Shaping a nanobody interface against a bacterial plasmid stabilization protein

The target is a plasmid stabilization protein from bacteria, with this sequence: MKIVFLESSAPDVAWFRFYYQSVFPDGARRAGLQFKALQTTLAANPYAGHPSDTGRDVRELFIPRTPFTLIYRVTPQQIEVLRLWDTRRGDTF

The binder is a nanobody (VHH) that starts from this sequence: QVQLVESGGGSVQAGGSLRLSCAASGRSLRFYDMAWFRQAPGKERENVAVINWNGGRTYYAESVKGRFTISRDNAKNTVYLQMNSLKPEDTAVYYCAALFIGLTITTDESDYDYWGQGTQVTVSS

Folding the sequences together gives this model.
Amino acid sequence: MKIVFLESSAPDVAWFRFYYQSVFPDGARRAGLQFKALQTTLAANPYAGHPSDTGRDVRELFIPRTPFTLIYRVTPQQIEVLRLWDTRRGDTF
Amino acid sequence: QVQLVESGGGSVQAGGSLRLSCAASGRSLRFYDMAWFRQAPGKERENVAVINWNGGRTYYAESVKGRFTISRDNAKNTVYLQMNSLKPEDTAVYYCAALFIGLTITTDESDYDYWGQGTQVTVSS
């Protein structure tokens, strides 16, 4: 199933890149591999994440060994990523 | 899926210039780091240049530094390689490549998700 990053995730993506470029550059290679593997898993198994407390039909899938979680939903046509959330910022997004 | 199509290749005499273009379709390039690679006959494919998603960071192989310039125009969904002071050693097939949400500048071809078919550049003496 196709994965689409919605405009709502754009600031999160910018922070995700900044984090690995400036805050934890030593982790950038591993995080990149984890992120690619996670997208492959999610595309094959759209319900791999667990239901989110933040809304109906919203699911969460943690990126292993990073502080980041995909916040997404499944539609009949595609997987829609709403946020790429740094869990250390708290629950508000 | 991103589809990448290179253009602007051709034959030129040493010292000349060419501008390669890489047009993307299917998705906006705004989330992608972009790179140019080249492969001469009988040689391994090598990185030439990298530009990150917003154009704020670039990398050039030592062999092209000062002669080649990578740029992007996200409004046109296109990446460019301006090649000046061309040498016979620059003769190769040039490939455009895209990396979805790259976390660091990378010259490793195995990191790139999508590739164009390539365009031939021939530099004669």
């Amino acid at each position: 199933m196709k994965i689409v990053f919605l405009e709502s995730s754009a600031p999160d993506v910018a922070w995700f890149r900044f984090y690995y470029q400036s805050v934890f550059p030593d982790g950038a290679r591993r995080a990149g591999l984890q992120f690619k593997a996670l997208q492959t898993t999610l595309a094959a198994n759209p319900y791999a994440g667990h239901p989110s407390d933040t809304g109906r039909d919203v699911r969460e899938l943690f990126i292993p060994r990073t502080p980041f979680t995909l916040i997404y939903r499944v539609t009949p046509q595609q997987i829609e990523v709403l946020r790429l959330w740094d869990t250390r910022r708290g629950d508000t997004f | 899926q991103v589809q990448l199509v290179e253009s602007g290749g051709g034959s030129v005499q040493a010292g000349g210039s060419l501008r390669l273009s890489c047009a993307a379709s299917g998705r906006s390039l705004r989330f992608y780091d972009m790179a140019w690679f080249r492969q001469a006959p009988g040689k391994e494919r090598e990185n030439v240049a990298v530009i990150n998603w917003n154009g704020g960071r670039t990398y050039y192989a030592e062999s092209v530094k000062g002669r080649f310039t990578i740029s992007r125009d996200n409004a046109k969904n296109t990446v460019y390689l301006q090649m000046n002071s061309l040498k016979p050693e620059d003769t190769a097939v040039y490939y455009c490549a895209a990396l979805f949400i790259g976390l660091t500048i990378t010259t490793d071809e195995s990191d790139y998700d999508y590739w164009g078919q390539g365009t031939q550049v021939t530099v004669s003496s």

The site on the target is mostly helical. One stretch presents E7, A10, V13, F16, R17 and Y20, another runs from A28 to Q39, and a strand adds I3 and F5. Numbering is sequential along each chain and follows no antibody scheme.

All structures and binding outcomes here are predictions, with no experimental support. Each design mutates the baseline, meaning the best nanobody so far, and is compared with it. Mutations carry forward only when a design becomes the new baseline.

1. The first design is Y32->S + I101->L. In CDR1, Y32 only grazes target R17, while I101 in CDR3 rests against target F5, V13, F16 and F35. The variant's predicted affinity for the target decreases sharply, and no reliable binding mode emerges. Leucine is about as hydrophobic as isoleucine but branches differently, so this largely aromatic cluster may be sensitive to shape, although the loss of Y32 could also be responsible.

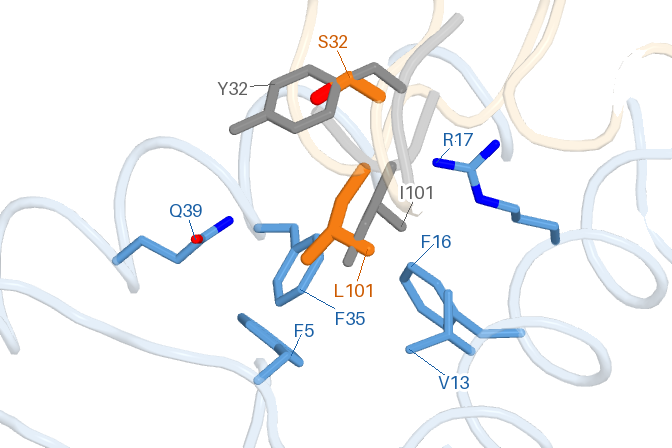
I101->L and Y32->S near target F5, V13, F16, R17 and F35, with old side chains in gray, new ones in orange and target residues in blue. Throughout, dashed lines are the polar contacts of just the one model drawn; the description keeps to bonds found in a majority of the models.

2. L103->T changes a CDR3 leucine that lies against target F16, R17, Y20, A31 and G32. It seems that this mutation, placed in the baseline, is highly unfavorable to predicted binding. The complex cannot be modelled with confidence. Threonine is shorter and more polar, and probably cannot bridge the two helical stretches as leucine does.

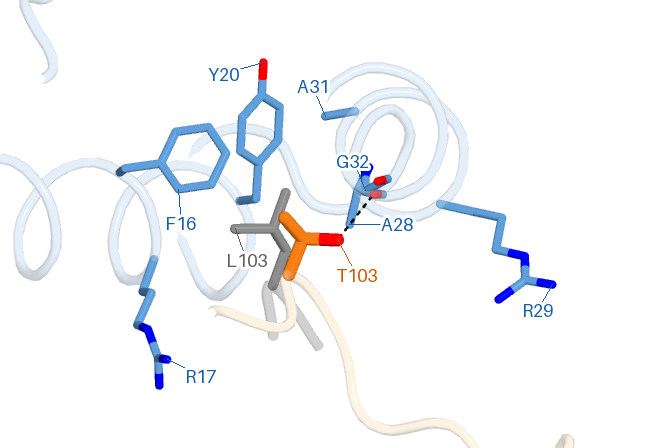
L103->T among target F16, R17, Y20, A31 and G32.

3. I101->D puts an acid in place of the isoleucine touching target F5, V13, F16 and F35. The takeaway is that predicted binding deteriorates severely. No dependable pose is found, likely because burying a carboxylate among nonpolar side chains strips away its water and offers nothing in return.

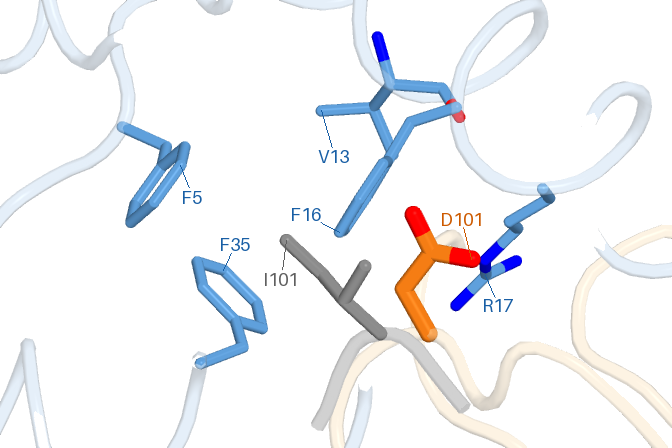
I101->D, laid onto the baseline's pose, with target F5, V13, F16 and F35.

4. D113->T replaces a CDR3 aspartate that forms a salt bridge with target K36. The variant's computed affinity falls steeply, and its placement on the target becomes uncertain. Threonine can form hydrogen bonds but has no charge, which suggests that attraction to the lysine matters.

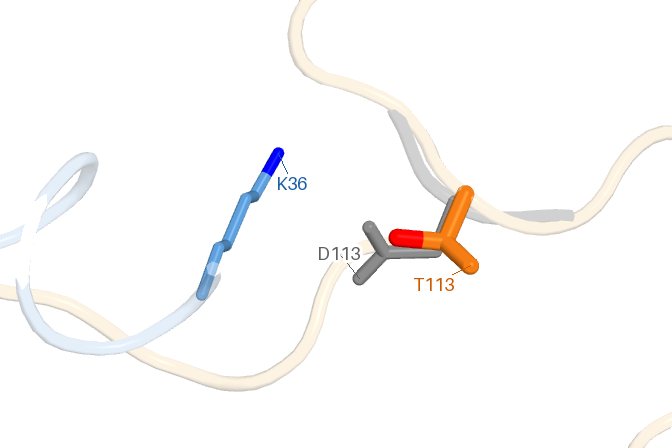
D113->T, laid onto the baseline's pose, beside target K36.

5. D113->W exchanges the same partner of target K36 for a large aromatic residue. In the baseline, this mutation appears strongly unfavorable to modelled binding. Again there is no trustworthy pose. An indole ring can lie along a lysine, but from this position it apparently cannot substitute for the acid.

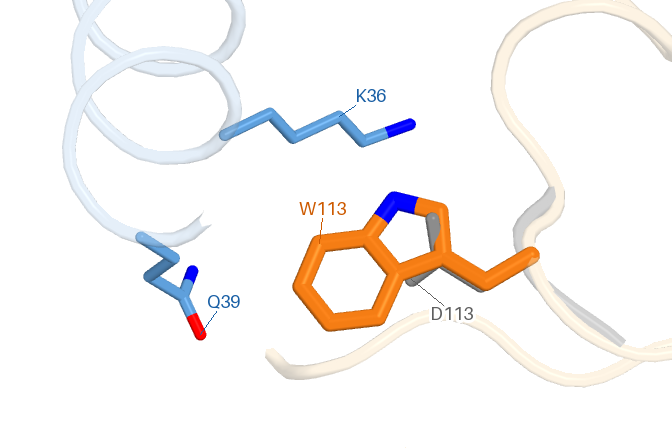
D113->W, superimposed on the baseline's pose, with target K36 and Q39.

6. F31->Y + F100->H + D113->G alters both CDR1 and CDR3. Binder F31 touches target F5, A10 and V13, F100 meets target F5 and Q39, and D113 pairs with target K36. The result is that predicted binding deteriorates greatly, with no well-defined complex. Losing the acid may be enough, given designs 4 and 5, so the two more polar rings cannot be judged separately.

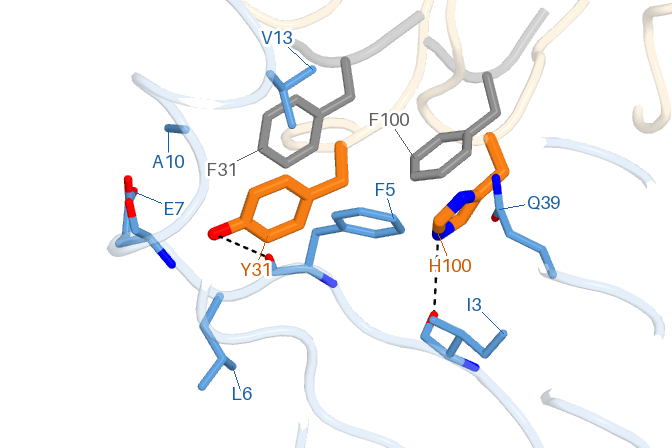
F31->Y and F100->H near target F5, A10, V13 and Q39.

7. The next design is D33->N + I101->Y + T106->E. In CDR1, D33 forms a salt bridge with target R17; in CDR3, I101 occupies the hydrophobic cluster and T106 brushes target R29. The variant's predicted affinity decreases, and its contacts cannot be assigned reliably. Tyrosine may be too bulky for the cluster, but no mutation is isolated here.

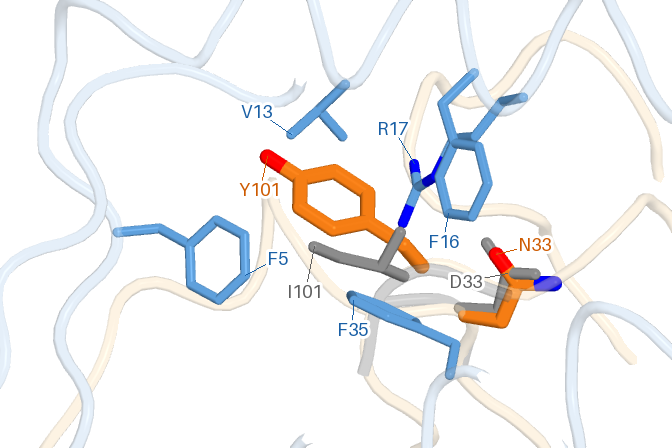
I101->Y and D33->N, laid onto the baseline's pose, with target F5, V13, F16, R17 and F35.

8. L103->D introduces a charge where leucine contacts target F16, R17, Y20, A31 and G32. This mutation seems unfavorable to computed binding and yields no convincing pose. Although target R17 offers a positive charge nearby, the results with aspartate and threonine together suggest that the position depends on nonpolar packing.

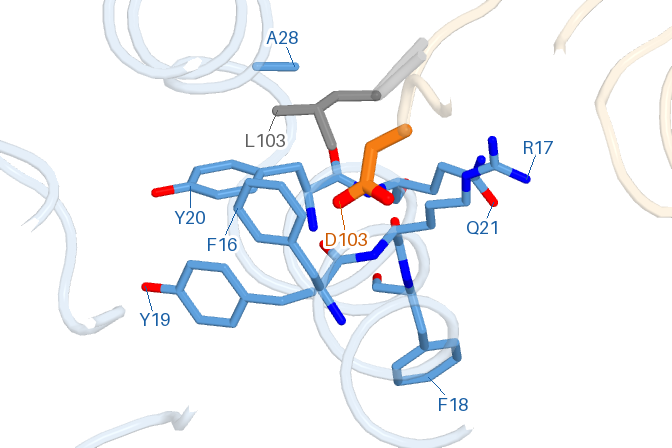
L103->D, superimposed on the baseline's pose, near target F16, R17, Y20 and A28.

9. F31->A removes the ring that touches target F5, A10 and V13, at a residue that also makes a backbone hydrogen bond to target R17. The takeaway is that predicted binding holds about steady, and the baseline is unchanged. Alanine keeps the hydrogen bond but loses the packing. Elsewhere, binder I101 gains contact with target R17, and binder R30 loses its salt bridge to target E7. The phenyl ring evidently contributes less than its contacts would suggest.

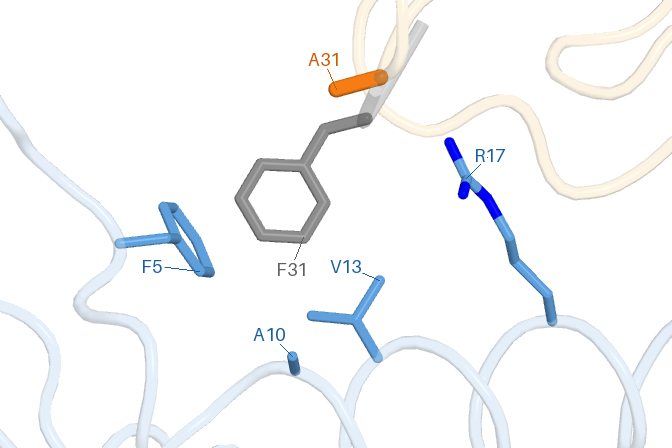
F31->A with target F5, A10, V13 and R17.

10. F100->L + Y114->V reduces two aromatic residues of CDR3. F100 lies against target F5 and Q39, whereas Y114 has no lasting contact with the target. The variant's predicted affinity increases, and it becomes the baseline. L100 keeps only the contact with target F5, and V114 remains unengaged. Binder R27 now leans on target V4, while binder D108 loses its salt bridge to target R29. Leucine may fit more comfortably, or valine may influence the loop indirectly; the contacts do not explain the gain.

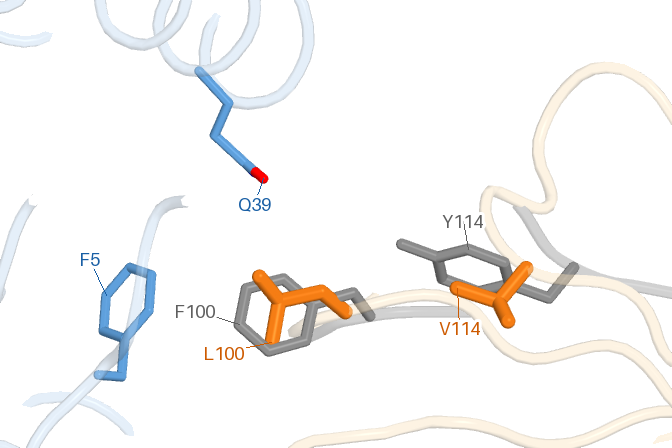
F100->L and Y114->V, shown with target F5 and Q39.

11. R27->S + D113->E shortens the CDR1 residue resting on target V4 and lengthens the acid paired with target K36. The combination appears inconsequential for predicted binding and is not kept. S27 skims target K2 and V4, and binder G26 gains a backbone hydrogen bond to that K2. E113 lies against target K36 without a salt bridge, so a negative charge near the lysine may suffice even without exact pairing.

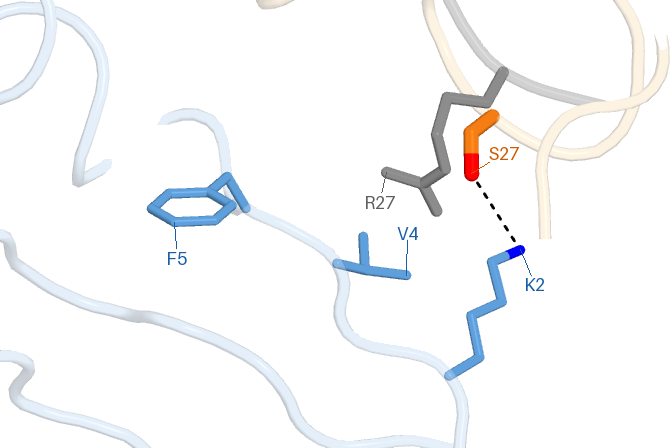
R27->S beside target K2, V4 and F5.

12. R27->L + F31->W + T106->E changes the arginine on target V4, the phenylalanine on target F5, A10 and V13, and a threonine with no persistent contact in this baseline. The result is that predicted binding improves, making this the new baseline. W31 retains the old contacts and reaches target L6, E106 forms a salt bridge with target R29, and L27 finds no stable partner. Binder G26 gains a backbone hydrogen bond to target K2. In exchange, binder R30 stops packing against target E7, and binder D33 and G102 lose their salt bridge and backbone hydrogen bond, respectively, to target R17. The broader ring and the new charge pair are both plausible contributors.

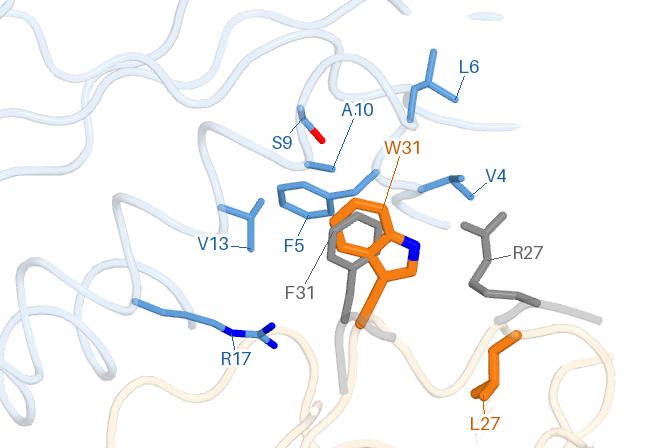
F31->W and R27->L near target V4, F5, L6, A10 and V13.

13. W31->F + L100->F + T104->Y restores two phenylalanines and enlarges a CDR3 threonine. W31 covers target F5, L6, A10 and V13, L100 touches target F5, and T104 touches target A28. The variant's expected affinity decreases sharply. F31 packs only against target V13, F100 regains target Q39, and Y104 spans target A28 and R29. Binder D33 and G102 recover their bonds to target R17 and binder W53 meets target A14, but the G26 bond to target K2 is lost. Undoing earlier changes may account for part of the drop, and the tyrosine may add a cost of its own.

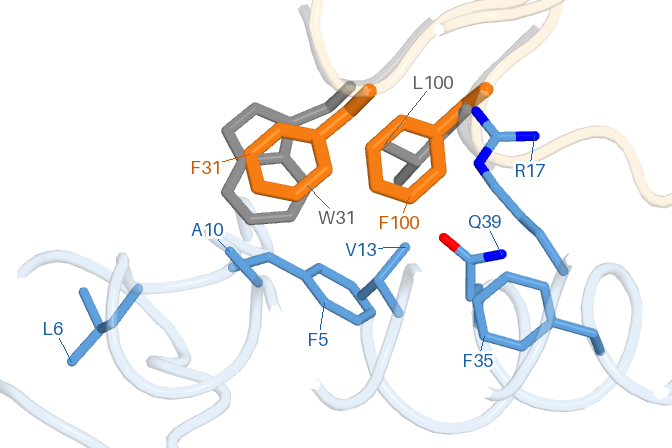
W31->F and L100->F with target F5, L6, A10, V13 and Q39.

14. I101->E + D111->S + D113->Y lies entirely in CDR3. I101 sits in the hydrophobic cluster, D111 has a salt bridge to target R29 and a backbone hydrogen bond to target K36, and D113 pairs with that lysine. This set seems highly unfavorable to predicted binding, and no reliable complex results. It probably repeats two earlier problems: a buried charge at position 101 and a missing acid at 113.

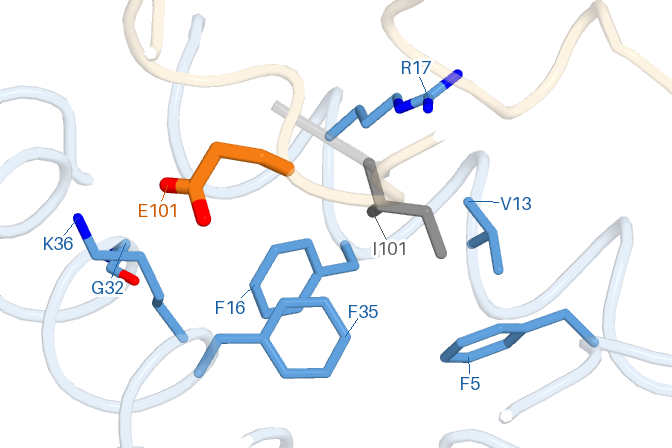
I101->E among target F5, V13, F16 and F35.

15. L27->R returns arginine to a position where leucine has no regular target contact. The takeaway is that computed binding holds roughly steady, so the baseline keeps leucine. R27 forms a hydrogen bond to the backbone of target F5, while binder G26 loses its bond to target K2. This isolated reversal suggests that the gain in design 12 comes mainly from W31, E106 or both.

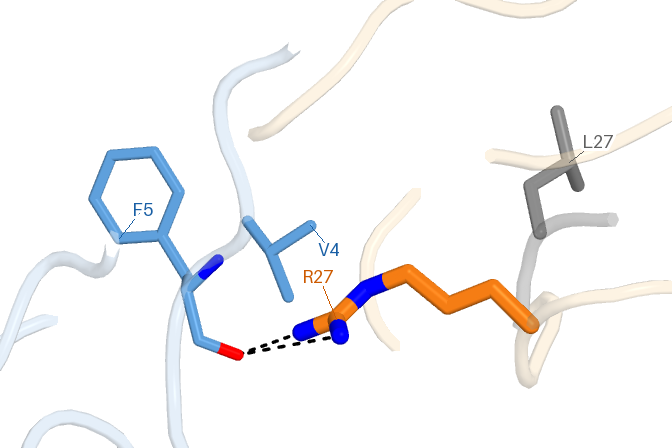
L27->R beside target V4 and F5.

16. R57->Q + L99->F + I101->P involves CDR2 and CDR3. R57 and L99 make only glancing contact with target Q21 and K36, respectively, and I101 fills the cluster around target F5 and F35. The variant's predicted affinity drops greatly, leaving no credible pose. Proline is a likely cause, since it restricts the backbone and lacks isoleucine's reach, though the other mutations may contribute.

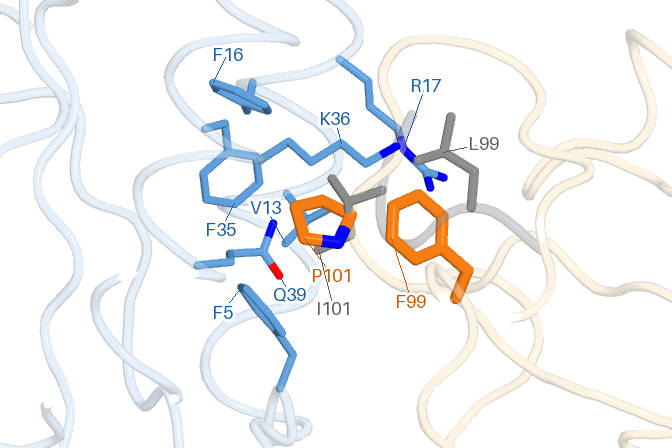
I101->P and L99->F near target F5, V13, F16, F35 and K36.

17. I101->F places a larger hydrophobic residue where isoleucine meets target F5, V13, F16 and F35. In the baseline, it appears strongly unfavorable to modelled binding. F101 keeps those partners and adds target R17 and L84, and binder W31 gains a hydrogen bond to the backbone of target F5. These contacts alone do not explain the loss. The rigid ring may crowd a space suited to isoleucine, touching more of the target while fitting it less well.

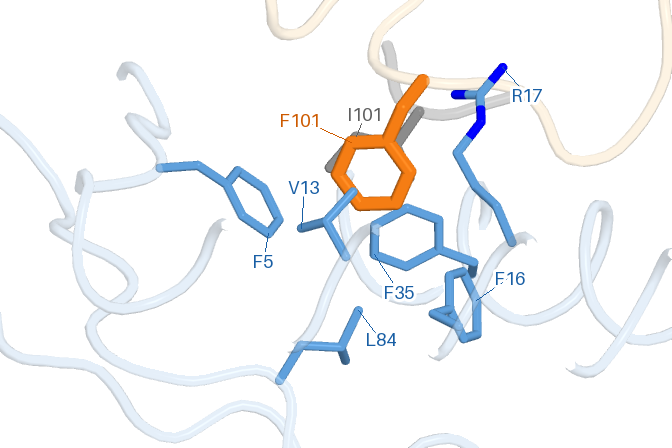
I101->F with target F5, V13, F16, R17, F35 and L84.

18. W31->F + R57->K + I101->N changes the tryptophan over target F5, L6, A10 and V13, the arginine grazing target Q21, and the isoleucine in the cluster. The result is that predicted binding deteriorates severely, and the nanobody cannot be placed with confidence. A polar amide at position 101 is the leading suspect, although the smaller ring at 31 may share the blame.

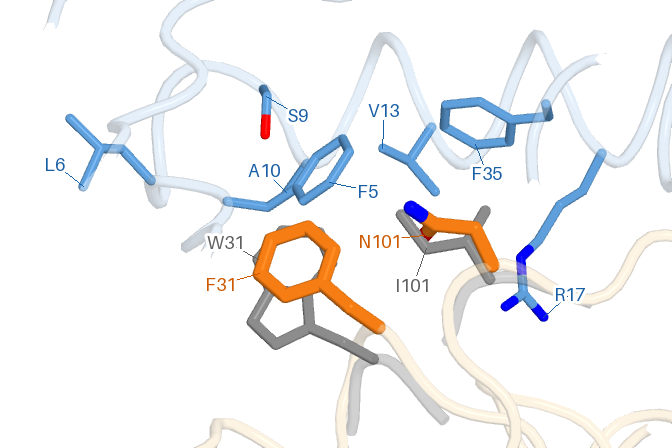
W31->F and I101->N near target F5, L6, A10, V13 and F35.

19. D111->W replaces the aspartate that has a salt bridge to target R29 and a backbone hydrogen bond to target K36. The variant's predicted affinity increases, and it becomes the baseline. W111 keeps the hydrogen bond and lies across target R29, G32, L33 and K36, while binder L99 settles against that lysine. The glycine probably leaves room on the helix for the indole, flanked by leucine and the nonpolar stems of arginine and lysine. Binder E106 still pairs with target R29, which may make the aspartate dispensable.

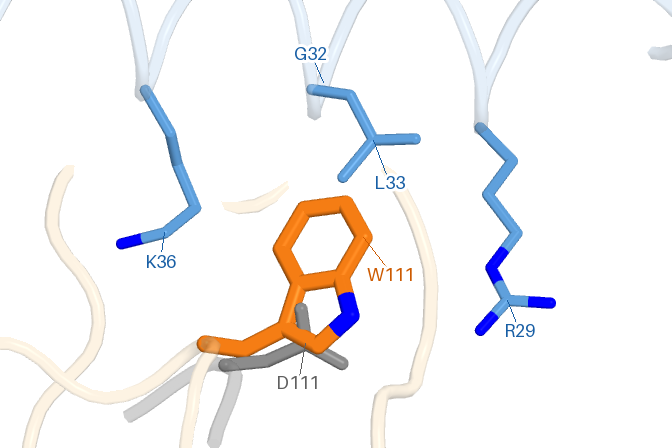
D111->W with target R29, G32, L33 and K36.

Design 19 is the best overall and is predicted to bind far better than the starting nanobody. It carries R27->L + F31->W + F100->L + T106->E + D111->W + Y114->V, and its interface is modelled with confidence.

Its sequence is: QVQLVESGGGSVQAGGSLRLSCAASGLSLRWYDMAWFRQAPGKERENVAVINWNGGRTYYAESVKGRFTISRDNAKNTVYLQMNSLKPEDTAVYYCAALLIGLTIETDESWYDVWGQGTQVTVSS

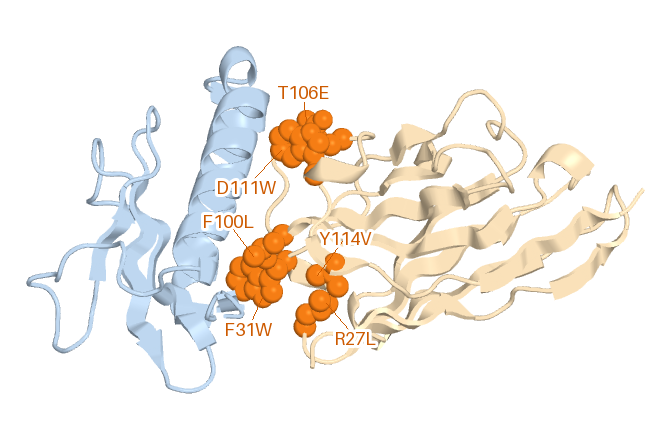
The whole final complex, with the target in pale blue, the binder in pale orange and side chains that differ from the start as orange spheres.

For this target, the predictions favor a CDR3 built on two aliphatic anchors: I101 against target F5, V13, F16 and F35, and L103 against target F16, R17, Y20 and A31. They also favor an acid at binder position 113 beside target K36, and tryptophan at 111 over target G32. Binder L100 and W31 on target F5, and E106 opposite target R29, belong to favorable combinations, though their individual benefits are not established. Binder position 27 is permissive, and 31 tolerates alanine in the starting design.

The changes to avoid are polar residues at 103, loss of the acid at 113, and replacement of I101, where every design carrying a substitution is predicted to bind worse, even when the new residue is hydrophobic. The site appears to reward a closely fitted nonpolar core, with acids placed beside the target's basic residues.